A glutamate on one helix of the target, an Hpt domain-containing protein from Lachnospiraceae, is met by both chains of the starting antibody Fv. Every structure and outcome described here is computed, and none is measured.

The target sequence is MDFLEAMQKIVPDVNRTLCRFSGNQKLWERFVKKFGDDPSYSDLGKAVEENDEEGIERMAHTLKGVAANMGFDPLSEACAKLVSAVRSKKTEEYAEDWTVIQEQHGKIMDVIKDL

The starting design is VH: QVQLPESGPRLVKPSETLSLTCSVSGESISKGLKWWTWIRQHPGKGLEWIGNIFLKSTTNYSPSLKTRLTISIDTSKNQFYLRLNSATAADTAVYYCARVGYGRDRESGHTILKAVWGQGTTVTVSS VL: DIVMTQSPLSLPVTPGEPASISCRSSQSLVYSDVVNLLDWYLQKPGQSPQLLIYLASNRASGVPDRFSGSGSGTYFTLKISRVEAEDVGVYYCMQRRSSSRTFGQGTKVEIK

Structure prediction before any mutation:
């Protein structure tokens, strides 16, 4: 599967993201493949499992940034919602936001495993 | 399977504290995003939400009971508790504990809401 | 508190008939523009309540497809396409939009 064809499935604005990498598609591809090994998602999952509210905020914020850099805007936006919910103590929203994060991360992982 | 038996005195005298324990088996009370919840049902009436505890420490209480109500958790015993101070006859009800939270459905693999209720315990507040 | 109002409060049915129960909230239950934090429970005679529908329209595990939920914002409906004898009991809507949850009054479904 062509890299840009794969990114069209999971990156809403391929051109803007490519510009972020100075037009260097091979550089972007290298970071996307490394995203599969990024610990932010698993660390967020651990914080959720341990009921660590501070950890949830920190790891969601980290994953937000990593996802945004890769052009994974739906995942980054879902993480931002969870960060906001934690900061405002809206505990009823944590579960909904975490569910969206899991779904978006799964879609990304399914695509990048084919690369 | 997850089970949530309620326990505590069935008879409480007016002005005393109504205290109940929910013992959780089949899953850890300290894992995941779960609302550990108390609900009651007065004789012949509908369900009344009392409160919950979330992430070990965040409590939410019904405004009508808030001044008398404490919900707490002991993760080492896998239990959570209801304390309702200054009981009156109006507190006579069936008390349920419940666990509400998201998890994976084994058949579909999708995330679903799971709600498990205890069997309920009747508490009578009377002289 | 968000007030939840159910209608009807009593619903006698003949087996095989459809049934419809409505639930109205005093405030919008929408989160994130698409999700409605509204669940439906059934309490069968002599039993603890059980979850039927979550997020307005999703069937809980093991719930038959004759049960469906719909609605958004402040108005929600639970439908049973063909009532069976095992469906008798009291149906409650409950909102999770507020940290202080509230139930509707309940709708008693019973065989005529």
């Amino acid at each position: 599967m062509d890299f840009l064809e794969a990114m069209q499935k999971i990156v809403p604005d391929v051109n803007r993201t490519l510009c972020r990498f100075s037009g260097n598609q091979k550089l972007w591809e290298r970071f996307v493949k490394k995203f599969g090994d990024d610990p932010s998602y698993s660390d967020l999952g651990k914080a959720v499992e341990e009921n660590d509210e501070e950890g949830i905020e920190r790891m969601a914020h980290t994953l937000k940034g990593v996802a945004a850099n890769m052009g994974f805007d739906p995942l980054s936006e879902a993480c931002a919602k969870l960060v906001s919910a934690v900061r405002s103590k809206k505990t009823e929203e944590y579960a909904e936001d975490w569910t969206v994060i899991q779904e978006q991360h799964g879609k990304i992982m399914d695509v990048i495993k084919d690369l | 399977q997850v089970q949530l038996p309620e326990s505590g005195p069935r008879l409480v005298k007016p002005s005393e504290t109504l205290s109940l324990t929910c013992s959780v088996s089949g899953e850890s009370i300290s894992k995941g995003l779960k609302w550990w919840t108390w609900i009651r049902q007065h004789p012949g009436k509908g369900l009344e939400w009392i409160g919950n505890i979330f992430l070990k420490s965040t409590t939410n209480y019904s405004p009508s009971l808030k001044t008398r109500l404490t919900i707490s958790i002991d993760t080492s015993k896998n239990q959570f508790y209801l304390r309702l101070n200054s009981a009156t006859a109006a507190d006579t009800a069936v008390y349920y504990c419940a666990r509400v939270g998201y998890g994976r459905d084994r058949e579909s693999g999708h995330t679903i809401l799971k709600a498990v209720w205890g069997q309920g315990t009747t508490v009578t507040v009377s002289s | 508190d968000i007030v939840m109002t159910q209608s009807p409060l009593s619903l006698p049915v003949t087996p095989g008939e459809p049934a419809s129960i409505s639930c109205r909230s005093s405030q919008s239950l929408v989160y994130s523009d698409v999700v409605n934090l509204l669940d439906w429970y059934l309490q069968k005679p002599g039993q603890s309540p059980q979850l039927l529908i979550y997020l307005a329209s999703n069937r809980a595990s093991g719930v038959p497809d004759r049960f469906s939920g719909s609605g958004s914002g402040t108005y929600f409906t639970l439908k049973i396409s063909r009532v069976e004898a095992e469906d008798v009991g009291v149906y409650y809507c409950m909102q999770r939009r507020s940290s202080s949850r509230t139930f509707g009054q309940g709708t008693k479904v019973e065989i005529k």

With each chain numbered sequentially, that glutamate is target E96. It hydrogen-bonds to heavy-chain Y102, forms a salt bridge with light-chain R96 and lies against light-chain Y31 and L37.

The first round pairs heavy-chain W35->Q with light-chain R101->E. The CDR-H1 tryptophan rests on target A95, while the CDR-L3 arginine has no steady partner. Predicted affinity is diminished relative to the starting design. The variant cannot be placed reliably, and neither mutation can be blamed alone.

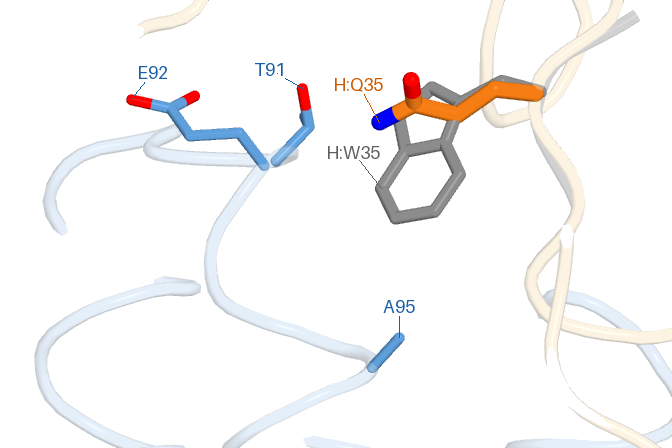
Heavy-chain W35->Q is shown near target T91, E92 and A95, with the old side chain gray, the new one orange and target residues blue. Throughout, dashed lines are the polar contacts of just the one model drawn; the description keeps to bonds found in a majority of the models.

Heavy-chain L55->G and light-chain Y31->K come next. The CDR-H2 leucine contacts target N51 and Y94, and the CDR-L1 tyrosine lies across target E93, E96 and D97, hydrogen-bonding to D97. With this pair, modelled binding weakens. No dependable arrangement emerges, and either lost side chain could be responsible.

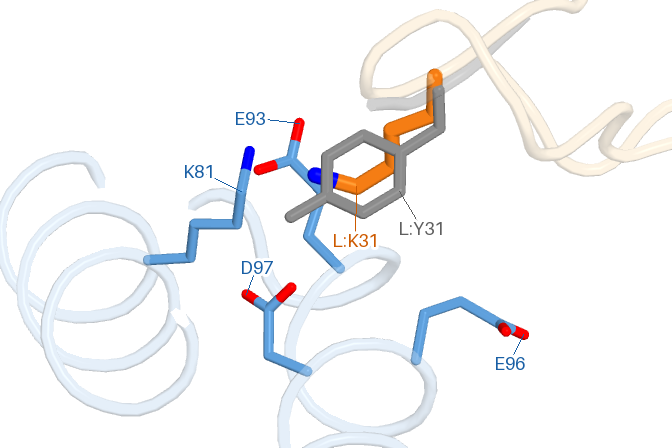
Light-chain Y31->K is overlaid on the earlier pose beside target K81, E93, E96 and D97.

The third round replaces the same tyrosine alone, through light-chain Y31->N. As a result, much predicted affinity is lost. The new contacts are uncertain, but asparagine is probably too short to reproduce the ring's packing and hydrogen bond.

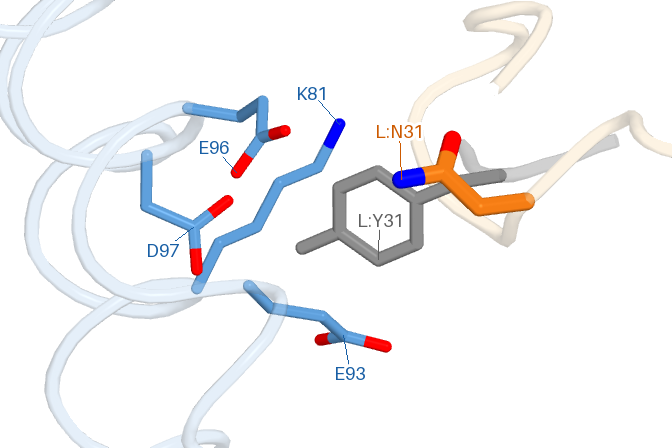
Light-chain Y31->N is shown with target K81, E93, E96 and D97.

Light-chain Y31->R/R97->H changes that tyrosine together with a CDR-L3 arginine lacking stable contacts. The affinity prediction is a decline, and the binding geometry is unresolved. Every variant without the tyrosine has fared worse, which suggests that even positive charge is no substitute for it on this acidic patch, although lysine and arginine each come with another mutation.

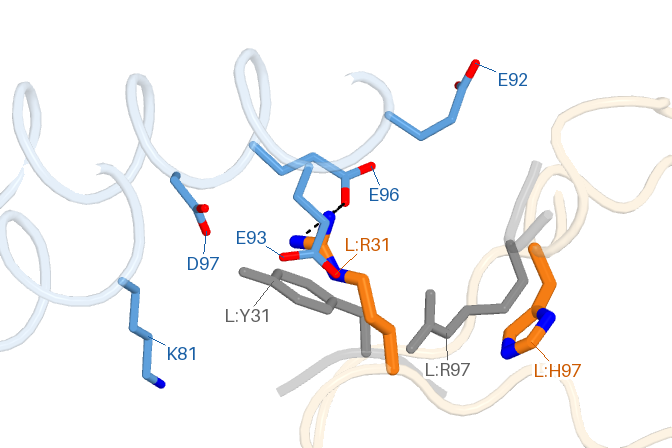
Light-chain Y31->R/R97->H is shown with target K81, E92, E93, E96 and D97.

Light-chain L55->F enlarges a CDR-L2 leucine that grazes target E96. It leaves the computed hold on the target looser. The ring may be hard to accommodate, but no trustworthy structure is available to show this.

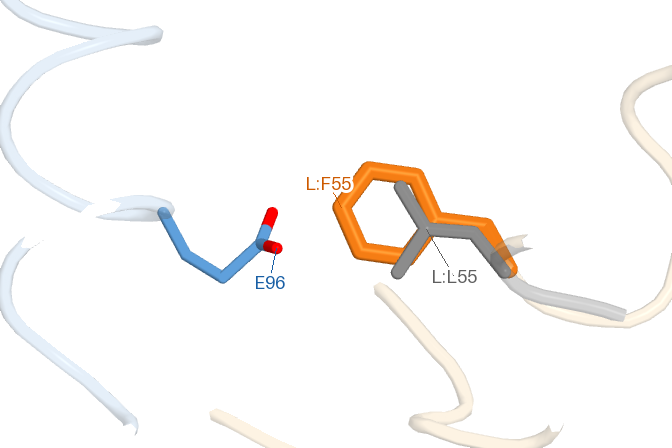
Light-chain L55->F is overlaid on the earlier pose beside target E96.

Heavy-chain S30->R alters a CDR-H1 serine whose backbone hydrogen-bonds to target N51. Predicted affinity is about retained, and the starting design stays. Arginine makes the same bond, presumably because a backbone contact asks little of the side chain.

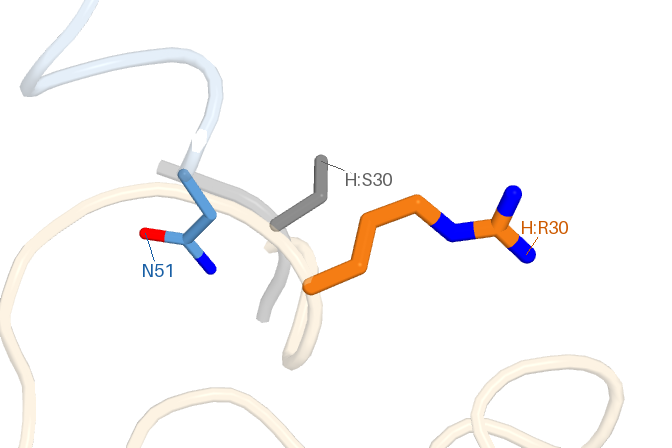
Heavy-chain S30->R is shown with target N51.

The seventh round combines heavy-chain K31->I with light-chain R97->L. The CDR-H1 lysine brushes target E49 and N51, and the arginine has no lasting contact. With these mutations, binding is expected to weaken. The complex is poorly defined, so the loss of positive charge near an acidic surface is only a possible cause.

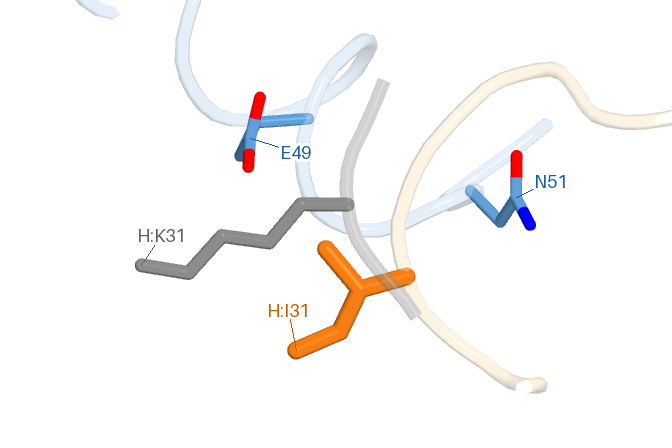
Heavy-chain K31->I is shown with target E49 and N51.

Heavy-chain H110->R/T111->P changes CDR-H3 residues that do not consistently reach the target. As a result, a large gain in affinity is predicted, and this becomes the best design so far. The proline settles against target T99 and Q102, and the arginine just reaches target E103. Elsewhere, heavy-chain K31 now packs against target E49, and light-chain Y31 hydrogen-bonds to target E93. Proline may stiffen the loop while arginine complements nearby acids, but their shares cannot be separated.

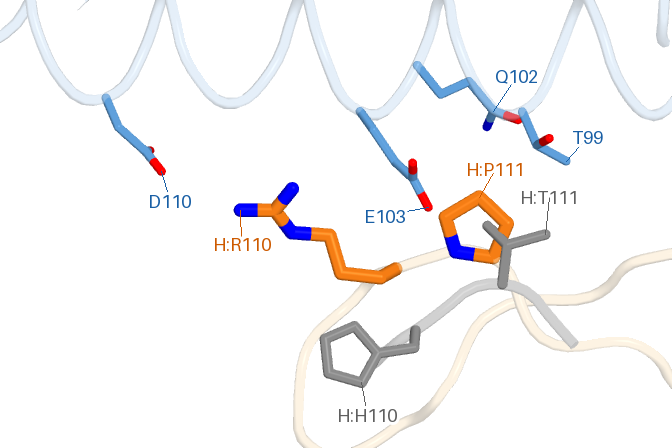
Heavy-chain H110->R/T111->P is shown with target T99, Q102, E103 and D110.

On this background, light-chain S32->R replaces a CDR-L1 serine that touches and hydrogen-bonds to target K81. The affinity prediction is an improvement, and the mutation is carried forward. Arginine forms salt bridges with target E93 and D97 and lies against target K81 and V100. The bridges appear to outweigh repulsion from that lysine, though several heavy-chain contacts also shift.

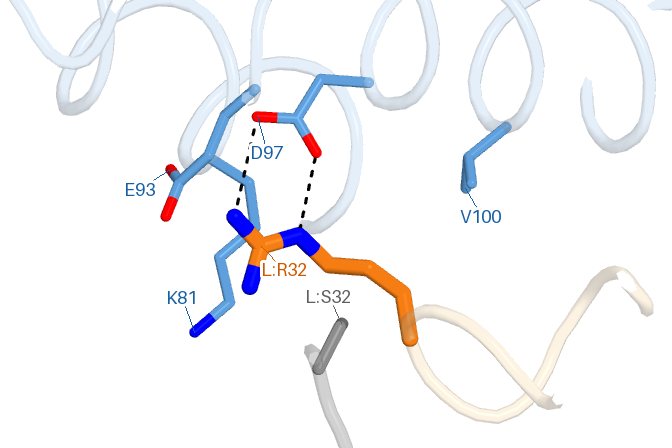
Light-chain S32->R is shown with target K81, E93, D97 and V100.

The tenth round repeats light-chain L55->F, with the leucine now resting on target T99. It leaves the modelled hold far looser than in the best design so far. Phenylalanine still meets that threonine, but light-chain V34 and V35 lose their packing against target Q104 and E103, as does heavy-chain R104 against target G45. A ring that displaces neighbouring loops would fit both rounds at this position.

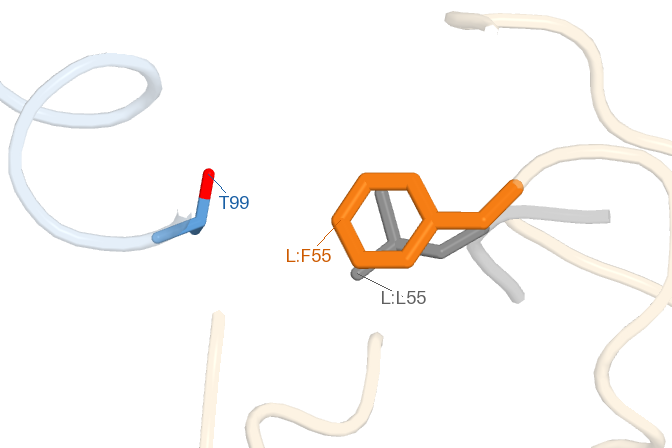
Light-chain L55->F is shown with target T99.

Heavy-chain R104->H replaces a CDR-H3 arginine that covers target G45 and forms a salt bridge with target E49. Computed affinity is diminished. Histidine only skims target Y41 and Q102 and, being shorter and mostly neutral, probably cannot sustain the charge pair.

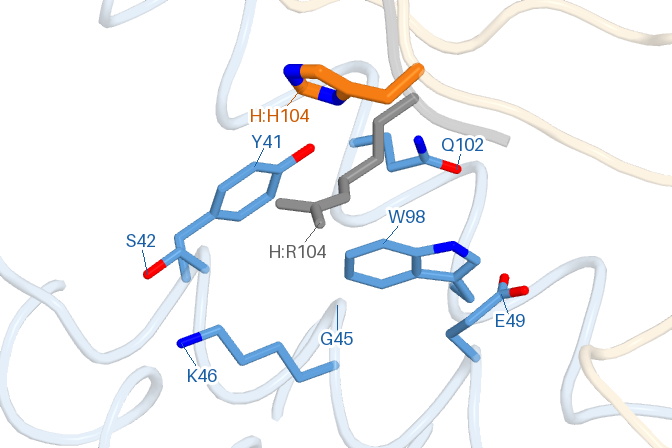
Heavy-chain R104->H is shown with target residues including Y41, G45, E49 and Q102.

Heavy-chain Y102->W enlarges the CDR-H3 tyrosine that contacts target A95, E96 and T99 and hydrogen-bonds to E96. With tryptophan, predicted binding weakens sharply. The new ring lies against target W98, T99 and Q102, bonding to T99 instead. In the same loop, heavy-chain G109 loses its backbone bond to target Y41, and heavy-chain R110 loses a salt bridge it had by now formed with target E103. The larger ring seems both to abandon the central glutamate and to unsettle the loop.

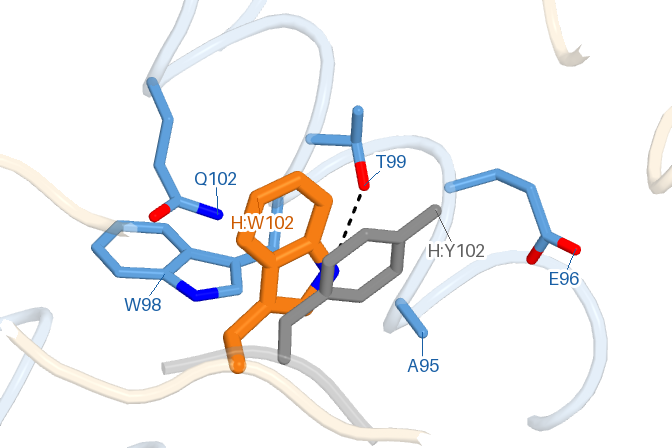
Heavy-chain Y102->W is shown with target A95, E96, W98, T99 and Q102.

Heavy-chain W35->Y revisits the tryptophan, which now contacts target A95 and E96. As a result, predicted affinity is gained, and the mutation is kept. Tyrosine only lightly meets target E92 and A95, while heavy-chain L33 gains packing against target W98 and heavy-chain F54 against target Y94. A smaller aromatic ring may let its neighbours settle, but other contacts are lost, so the explanation is incomplete.

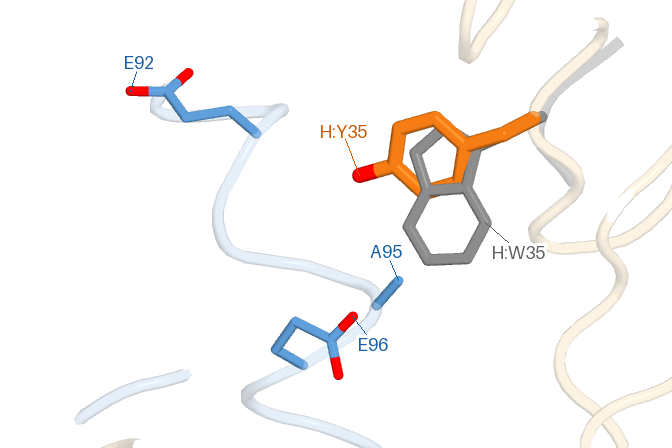
Heavy-chain W35->Y is shown with target E92, A95 and E96.

Heavy-chain G103->K adds a side chain to a CDR-H3 glycine whose backbone hydrogen-bonds to target Q102. The affinity prediction is a decline from the best design so far. Lysine merely grazes that glutamine, and adjacent heavy-chain Y102 loses target A95 and E96, although heavy-chain Y35 picks up contacts with both. Glycine probably permits a loop shape that lysine disfavors.

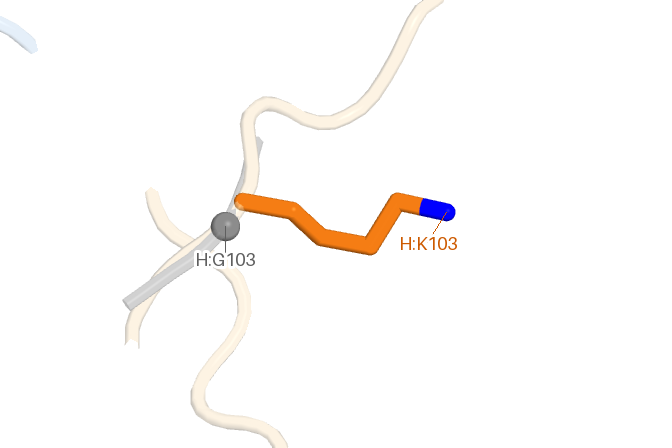
Heavy-chain G103->K is shown, with no target residue near enough to be drawn.

The best design overall carries heavy-chain W35->Y/H110->R/T111->P and light-chain S32->R. It is predicted to bind far better than the starting design, and its interface is modelled with confidence.

Its sequence is VH: QVQLPESGPRLVKPSETLSLTCSVSGESISKGLKYWTWIRQHPGKGLEWIGNIFLKSTTNYSPSLKTRLTISIDTSKNQFYLRLNSATAADTAVYYCARVGYGRDRESGRPILKAVWGQGTTVTVSS VL: DIVMTQSPLSLPVTPGEPASISCRSSQSLVYRDVVNLLDWYLQKPGQSPQLLIYLASNRASGVPDRFSGSGSGTYFTLKISRVEAEDVGVYYCMQRRSSSRTFGQGTKVEIK

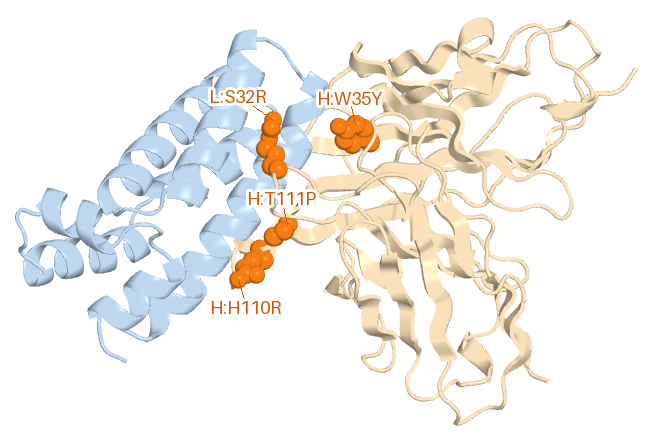
The whole final complex is shown with the target pale blue, the binder pale orange and side chains that differ from the start as orange spheres.

The predictions favor a binder that meets this target's acidic helices with tyrosines and long, positively charged side chains. Heavy-chain Y102 and light-chain Y31 supply ring packing and hydrogen bonds at target E96 and D97. Arginines supply salt bridges: light-chain R32 to target E93 and D97, light-chain R96 to target E96, heavy-chain R104 to target E49, and heavy-chain R110 to target E103 and D110. Nonpolar heavy-chain L33, F54 and L55 cover the target surface around Y94 and A95, and heavy-chain P111 covers target T99 and Q102.

The predictions also favor restraint in size, with tyrosine over tryptophan at heavy-chain 35 and 102, glycine at heavy-chain 103 and leucine over phenylalanine at light-chain 55. They argue against replacing light-chain Y31 or heavy-chain R104, and against adding positive charge indiscriminately, since it appears to help only where it reaches an acid without displacing a tyrosine or disturbing CDR-H3.